Client: Which surface of the bacillithiol system protein YtxJ, from Bacillaceae, does this nanobody cover?

The target is: MHKISTVEEFEEILQKGKQFAFLKHSTTCPISAHAYEEYTAFAHEHEEVPTYYLHVQEARPLSAHIAETFNIKHESPQVFVFENGEPKWNASHSNITSGALTEQTQK

The starting nanobody is: QWQLVESGGGLVQAGGSLRLSCTASGFTGRIDDMGWYRQTAGNEREWVAFIDIEGGGIYADSVEGRFTISRDNAKNTVYLQMNSLKPEDTAVYYCAAEVWDEEEFTQTMYWGQGTPVTVSS

Predicted starting complex, target first:
Amino acid sequence: MHKISTVEEFEEILQKGKQFAFLKHSTTCPISAHAYEEYTAFAHEHEEVPTYYLHVQEARPLSAHIAETFNIKHESPQVFVFENGEPKWNASHSNITSGALTEQTQK
Amino acid sequence: QWQLVESGGGLVQAGGSLRLSCTASGFTGRIDDMGWYRQTAGNEREWVAFIDIEGGGIYADSVEGRFTISRDNAKNTVYLQMNSLKPEDTAVYYCAAEVWDEEEFTQTMYWGQGTPVTVSS
Repeated sequence: MHKISTVEEFEEILQKGKQFAFLKHSTTCPISAHAYEEYTAFAHEHEEVPTYYLHVQEARPLSAHIAETFNIKHESPQVFVFENGEPKWNASHSNITSGALTEQTQK
Repeated sequence: QWQLVESGGGLVQAGGSLRLSCTASGFTGRIDDMGWYRQTAGNEREWVAFIDIEGGGIYADSVEGRFTISRDNAKNTVYLQMNSLKPEDTAVYYCAAEVWDEEEFTQTMYWGQGTPVTVSS
């Protein structure tokens, strides 16, 4: 899992066009801490899927960029699966599970 | 001006029950997650239970199965039903709310002033 903090870093990943997962993580919220545990479990189980995250407190411009570019309302925690430079799927709050991530990255 | 107003604390016998409530008002942002922390003398605050805006709740291991968190989004109110209380549940309980400000694109955790709970043996 790789922490991303800038729009430039995110755009480099996006331009590759490969499938990846991306988590908006709040370091101060127990709901987000639980989601981060689910995300970590997914990353360990499926090492073939690149996994990235940001901290919403540290990377406000990047967090805003994702919401604006793809017209998807900001949530925290919030996870995305990207394919071919576009968000295939996203989930927020208690809907972020290792099972959901597995399902979405397997198709 | 924003407020988090807690109620429902007090003194109760071990094995008893209490229901805490907390109402949020005056926030200019969207109230997302709500929940409870607690603090005993000489220790750091620890989270107890949190509930997201969709009603999904999580619990600390020490309270799971005994405490139930719920919320009423129309009233911006969170509730903590505390059953089978133990002396180690004695603490000051703090309401907490995570608030999203769309205009500033900021997410901030706010705390109430705390409500004391004492569980006697």

Consultant: It covers target loops around C29, H74 and H93, plus helical residues including P30, I31, R60 and A64. Numbering is sequential along each chain, not an antibody scheme. Every structure and effect here is computed by a prediction model, not measured. Each mutant is compared with the reference, the best design so far.

Client: What does F50Y do in CDR2, where the phenylalanine rests against target P30 and I31?

Consultant: It is predicted to diminish binding sharply, and no reliable pose emerges. This nonpolar patch may have no place for an added hydroxyl.

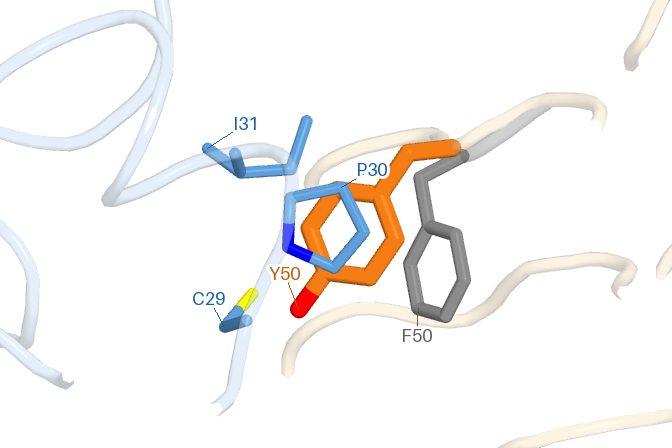
F50Y overlaid on the reference pose near target C29, P30 and I31, with the old side chain gray, the new orange and target residues blue. Only one of the repeated predictions is pictured each time, with dashes for its possible hydrogen bonds; only those that persist from model to model count as bonds in the text.

Client: How about D33T with T106A? In CDR1, D33 touches target C29 and I31; in CDR3, T106 meets target R60.

Consultant: Predicted binding is essentially unchanged. T33 keeps both contacts, probably because it is similarly compact, while A106 only grazes R60. Binder R30 loses its salt bridge to target E75.

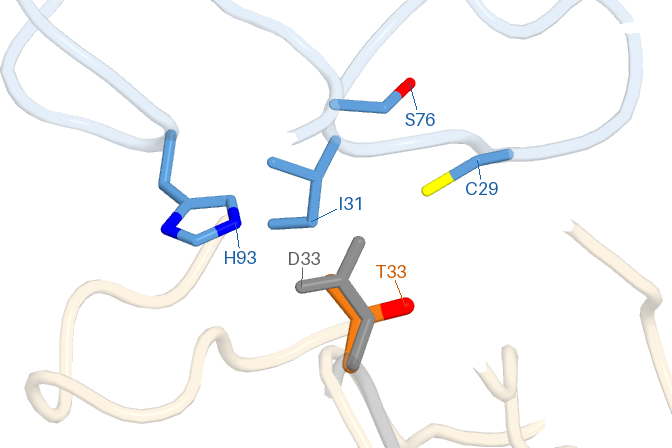
D33T beside target C29, I31, S76 and H93.

Client: And E54G with F105L? E54 hydrogen-bonds to target N95, and F105 lies against target S63, A64 and H74.

Consultant: This is a comparable predicted binder. The N95 bond goes and leucine retains only A64, while binder D33 gains a hydrogen bond to target H93. The lost contacts may be minor, or compensated.

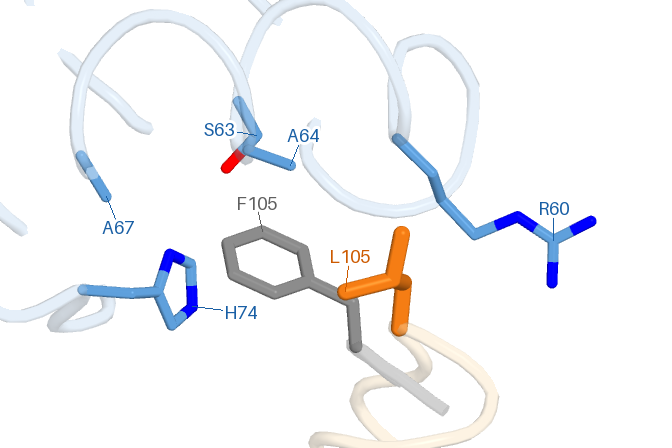
F105L near target S63, A64 and H74.

Client: What if D33Y puts a ring where aspartate meets target C29 and I31?

Consultant: That makes a poorer predicted binder. Tyrosine also reaches target H93, but binder E98 and M109 lose target S26 and C29 respectively, suggesting that its bulk displaces CDR3.

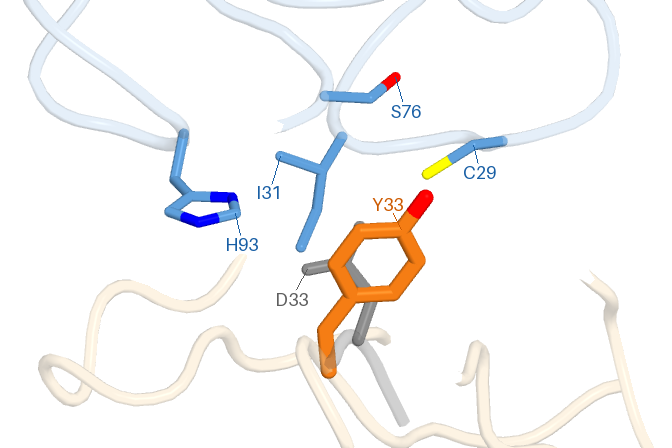
D33Y among target C29, I31, S76 and H93.

Client: In CDR2, I51 only brushes target I31. What comes of I51Y?

Consultant: Predicted binding holds level. Tyrosine makes no lasting target contact, which may be why it is tolerated, although neighbouring contacts shuffle.

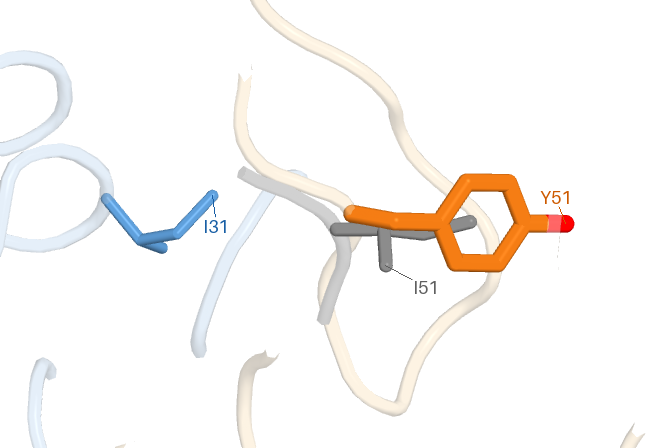
I51Y with target I31.

Client: Suppose D33Y, by target C29 and I31, comes with F105M, by target S63, A64 and H74?

Consultant: The pair is a much poorer predicted binder, with no dependable pose. It fares worse than D33Y alone, so losing the ring at 105 plausibly compounds crowding at 33.

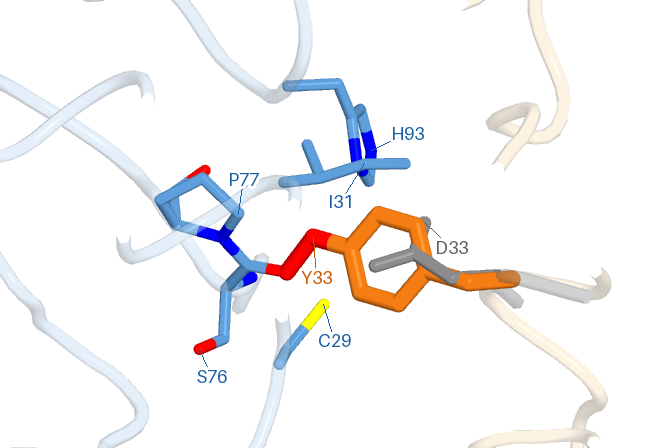
D33Y near target C29, I31, P77 and H93.

Client: What about Q107I in CDR3? The glutamine just skims target H74 and S76.

Consultant: It is predicted to diminish binding greatly, leaving the nanobody's placement uncertain. Such light starting contacts do not explain so large an effect.

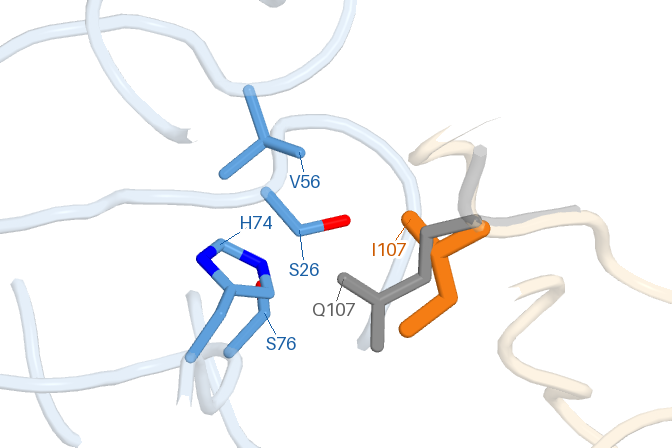
Q107I near target S26, V56, H74 and S76.

Client: Also in CDR3, W100 leans on target H74. How does W100Y fare?

Consultant: It is predicted to boost binding and becomes the reference. Tyrosine keeps H74, binder Q107 gains target V56, and binder F105 releases target S63 and H74. A smaller ring may let the loop settle differently.

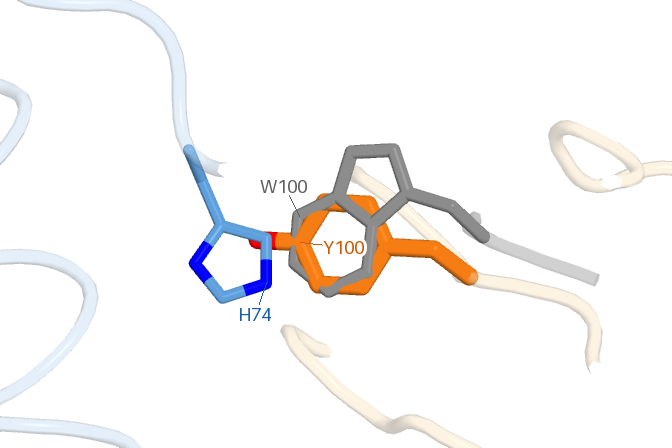
W100Y beside target H74.

Client: And if Y100N replaces that ring against target H74?

Consultant: The mutant is a poorer predicted binder. Asparagine hydrogen-bonds to the H74 backbone, while binder R30 loses its own bond there. New polar contacts elsewhere apparently cannot replace an aromatic face.

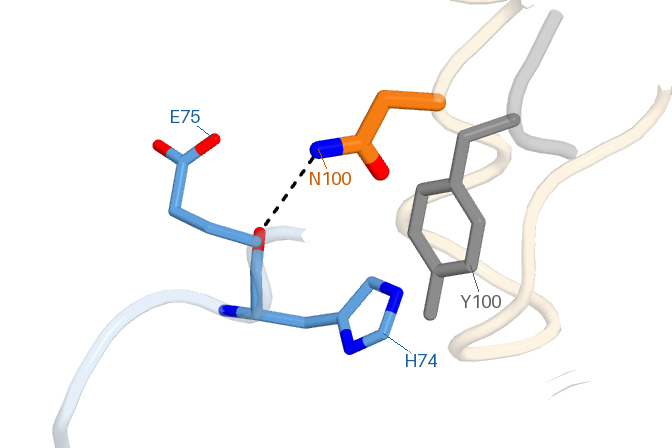
Y100N with target H74 and E75.

Client: What does Y100E do at the same contact?

Consultant: It is predicted to diminish binding too. The ring contact is gone, and glutamate sits near target E75, where the negative charges probably repel.

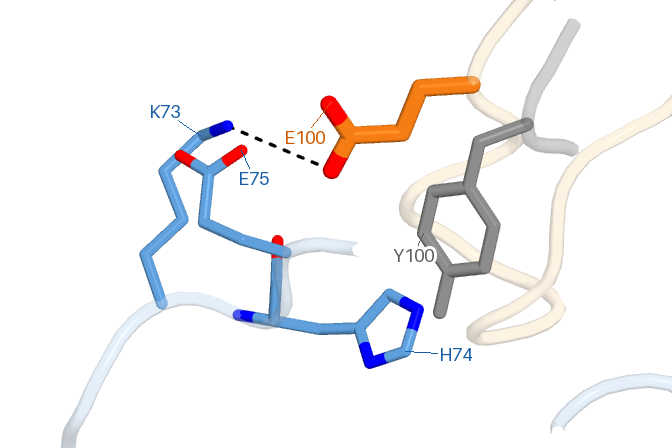
Y100E near target K73, H74 and E75.

Client: How about G57A with F105L? G57 has no stable target contact, and F105 now rests on target A64.

Consultant: Predicted binding stays about the same, so neither is kept. Alanine remains off the target, and leucine seems sufficient to cover A64.

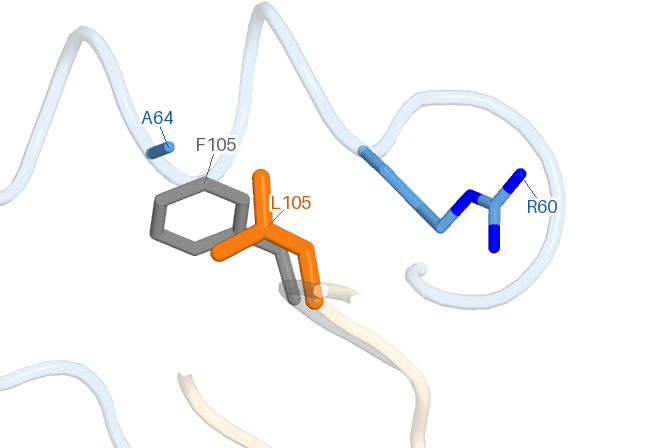
F105L beside target R60 and A64.

Client: In CDR2, D52 touches target H93 and hydrogen-bonds to target S94 through both side chain and backbone. What follows from D52I?

Consultant: A far poorer predicted binder. Isoleucine still meets H93 but cannot accept hydrogen bonds, and binder E54 and I58 lose target N95 and H34 respectively. The S94 bonds likely anchor this loop.

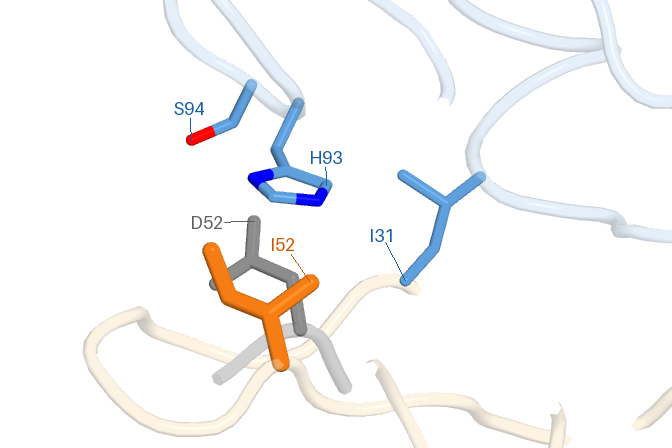
D52I near target I31, H93 and S94.

Client: What about D33N, against target C29 and I31, together with G57A, off the interface?

Consultant: Together they are predicted to boost binding, and both enter the reference. N33 keeps its neighbours and adds a hydrogen bond to the target S76 backbone. An amide can donate hydrogen bonds where a carboxylate cannot, a plausible explanation, though neither mutation appears alone.

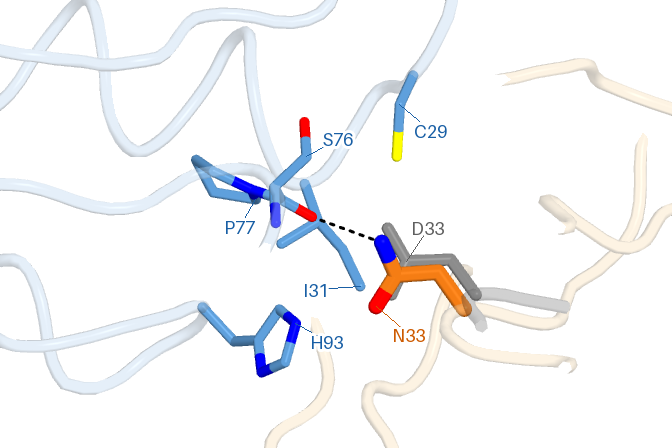
D33N among target C29, I31, S76 and H93.

Client: Back at target P30 and I31, what happens when F50L replaces the ring covering them?

Consultant: It is predicted to diminish binding severely, with no trustworthy pose. As tyrosine also fares badly, the site seems to need phenylalanine's particular shape and nonpolar edge.

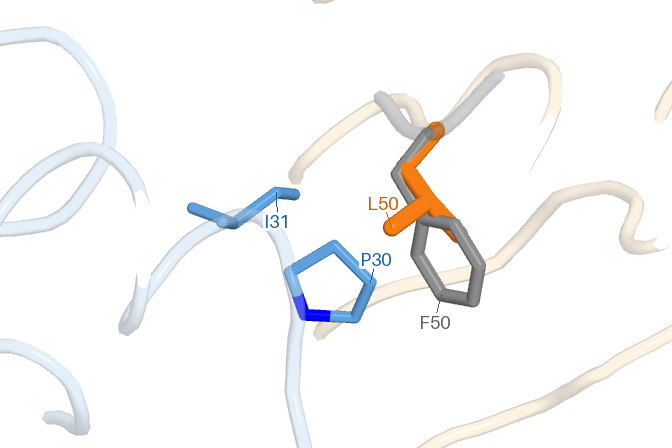
F50L beside target P30 and I31.

Client: And Y100F with T106L, where the old residues meet target H74 and R60 respectively?

Consultant: This is a better predicted binder and the new reference. Both contacts persist, binder F105 regains target S63 and H74, and the backbone of binder E104 hydrogen-bonds to R60. More hydrophobic side chains may seat CDR3 more snugly, but the credit cannot be divided.

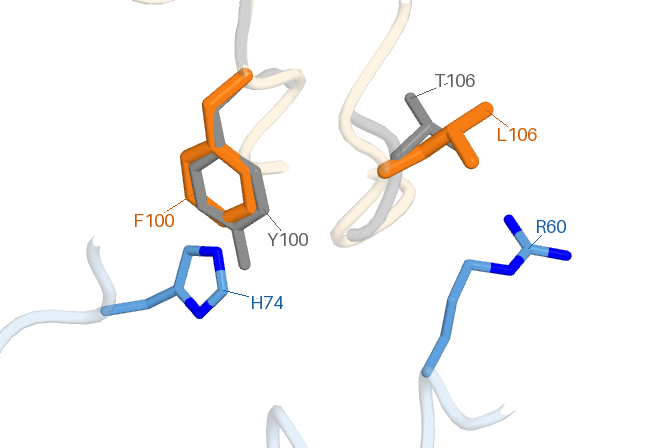
Y100F and T106L with target H74 and R60.

Client: What of N33F with L106Y? N33 contacts target C29, I31 and the S76 backbone, while L106 lies along target R60.

Consultant: The result is a much poorer predicted binder. Y106 keeps R60, and F33 adds target P77 and H93 but forfeits the S76 bond. Binder Y37, Q107 and M109 also lose contacts. Crowding would echo D33Y, although L106Y may contribute.

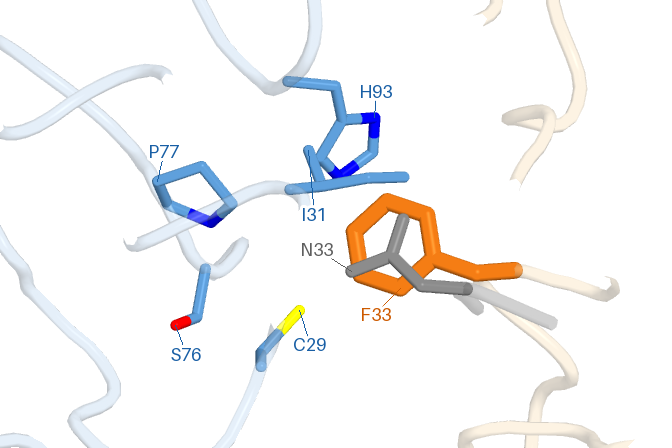
N33F among target C29, I31, S76, P77 and H93.

Client: How do G56Y and Q107H fare? G56 grazes target I31 and S94; Q107 now touches target V56 and S76 and hydrogen-bonds to target H74.

Consultant: They are predicted to diminish binding steeply. Histidine preserves glutamine's contacts and tyrosine presses on S94, but binder D52 loses its S94 bonds and binder N33 its S76 bond. Tyrosine may be dislodging that anchor, though histidine cannot be cleared.

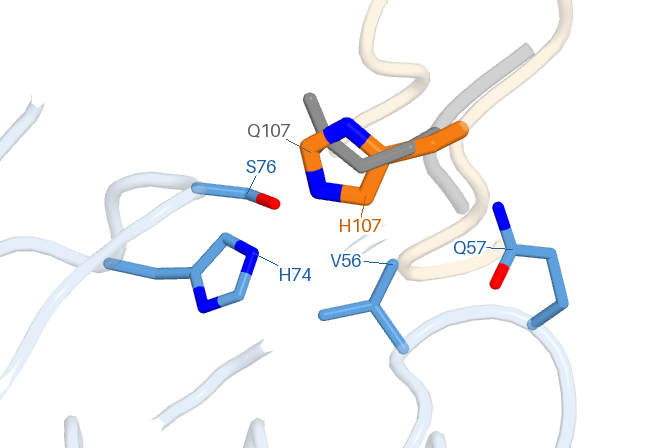
Q107H near target V56, Q57, H74 and S76.

Client: And R30S with F105L? R30 lies against target K73, despite their like charges, and bonds to the target H74 backbone. F105 covers target S63, A64 and H74.

Consultant: That gives a poorer predicted binder. Serine makes no lasting contact and leucine keeps only A64, though binder D32 gains target H93. F105L is tolerated in other pairings, so suspicion falls on R30S, without proof.

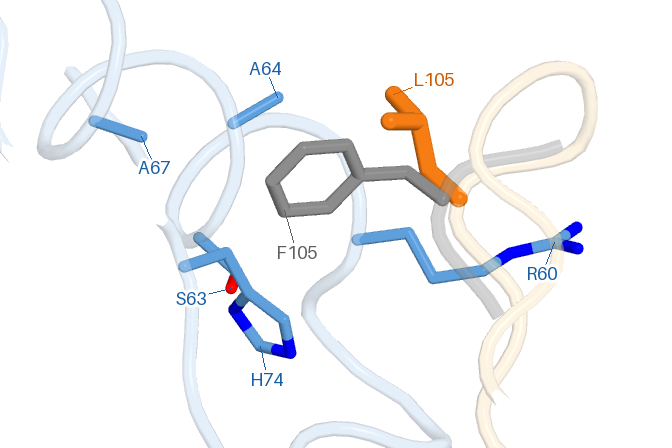
F105L alongside target R60, S63, A64 and H74.

Client: Which design comes out best overall?

Consultant: The one carrying D33N, G57A, W100F and T106L, a far better predicted binder than the start, with a confidently modelled interface.

Its sequence is: QWQLVESGGGLVQAGGSLRLSCTASGFTGRIDNMGWYRQTAGNEREWVAFIDIEGGAIYADSVEGRFTISRDNAKNTVYLQMNSLKPEDTAVYYCAAEVFDEEEFLQTMYWGQGTPVTVSS

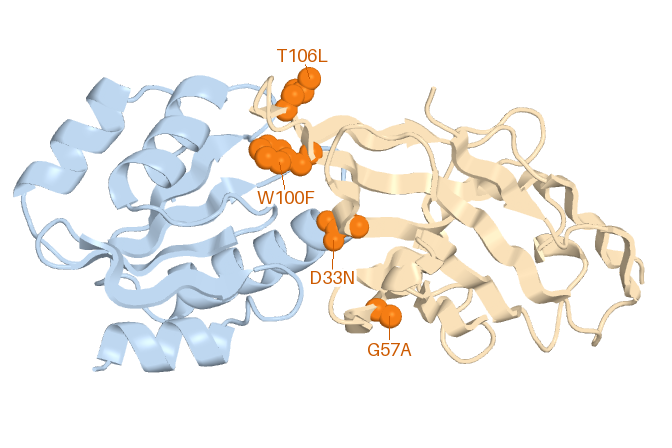
The whole final complex, with the target pale blue, the binder pale orange and side chains differing from the start as orange spheres.

Client: So what does this target want from a binder?

Consultant: The predictions favor phenylalanine at binder position 50 over target P30 and I31, and aspartate at 52 to hydrogen-bond with target S94. At binder 33 they favor a compact residue, with asparagine reaching the target S76 backbone. In CDR3 they prefer a single aromatic ring at 100 against target H74 and glutamine at 107, with F100 and L106 supported as a pair. Binder R30 seems worth keeping, while 51, 54 and 105 tolerate some change.

They argue against large rings at binder 33, tyrosine or leucine at 50, isoleucine at 52 or 107, and asparagine or glutamate at 100. Bulk at 56 is also suspect. Here, a side chain that touches more of the target can still lower predicted binding when its neighbours lose their hold.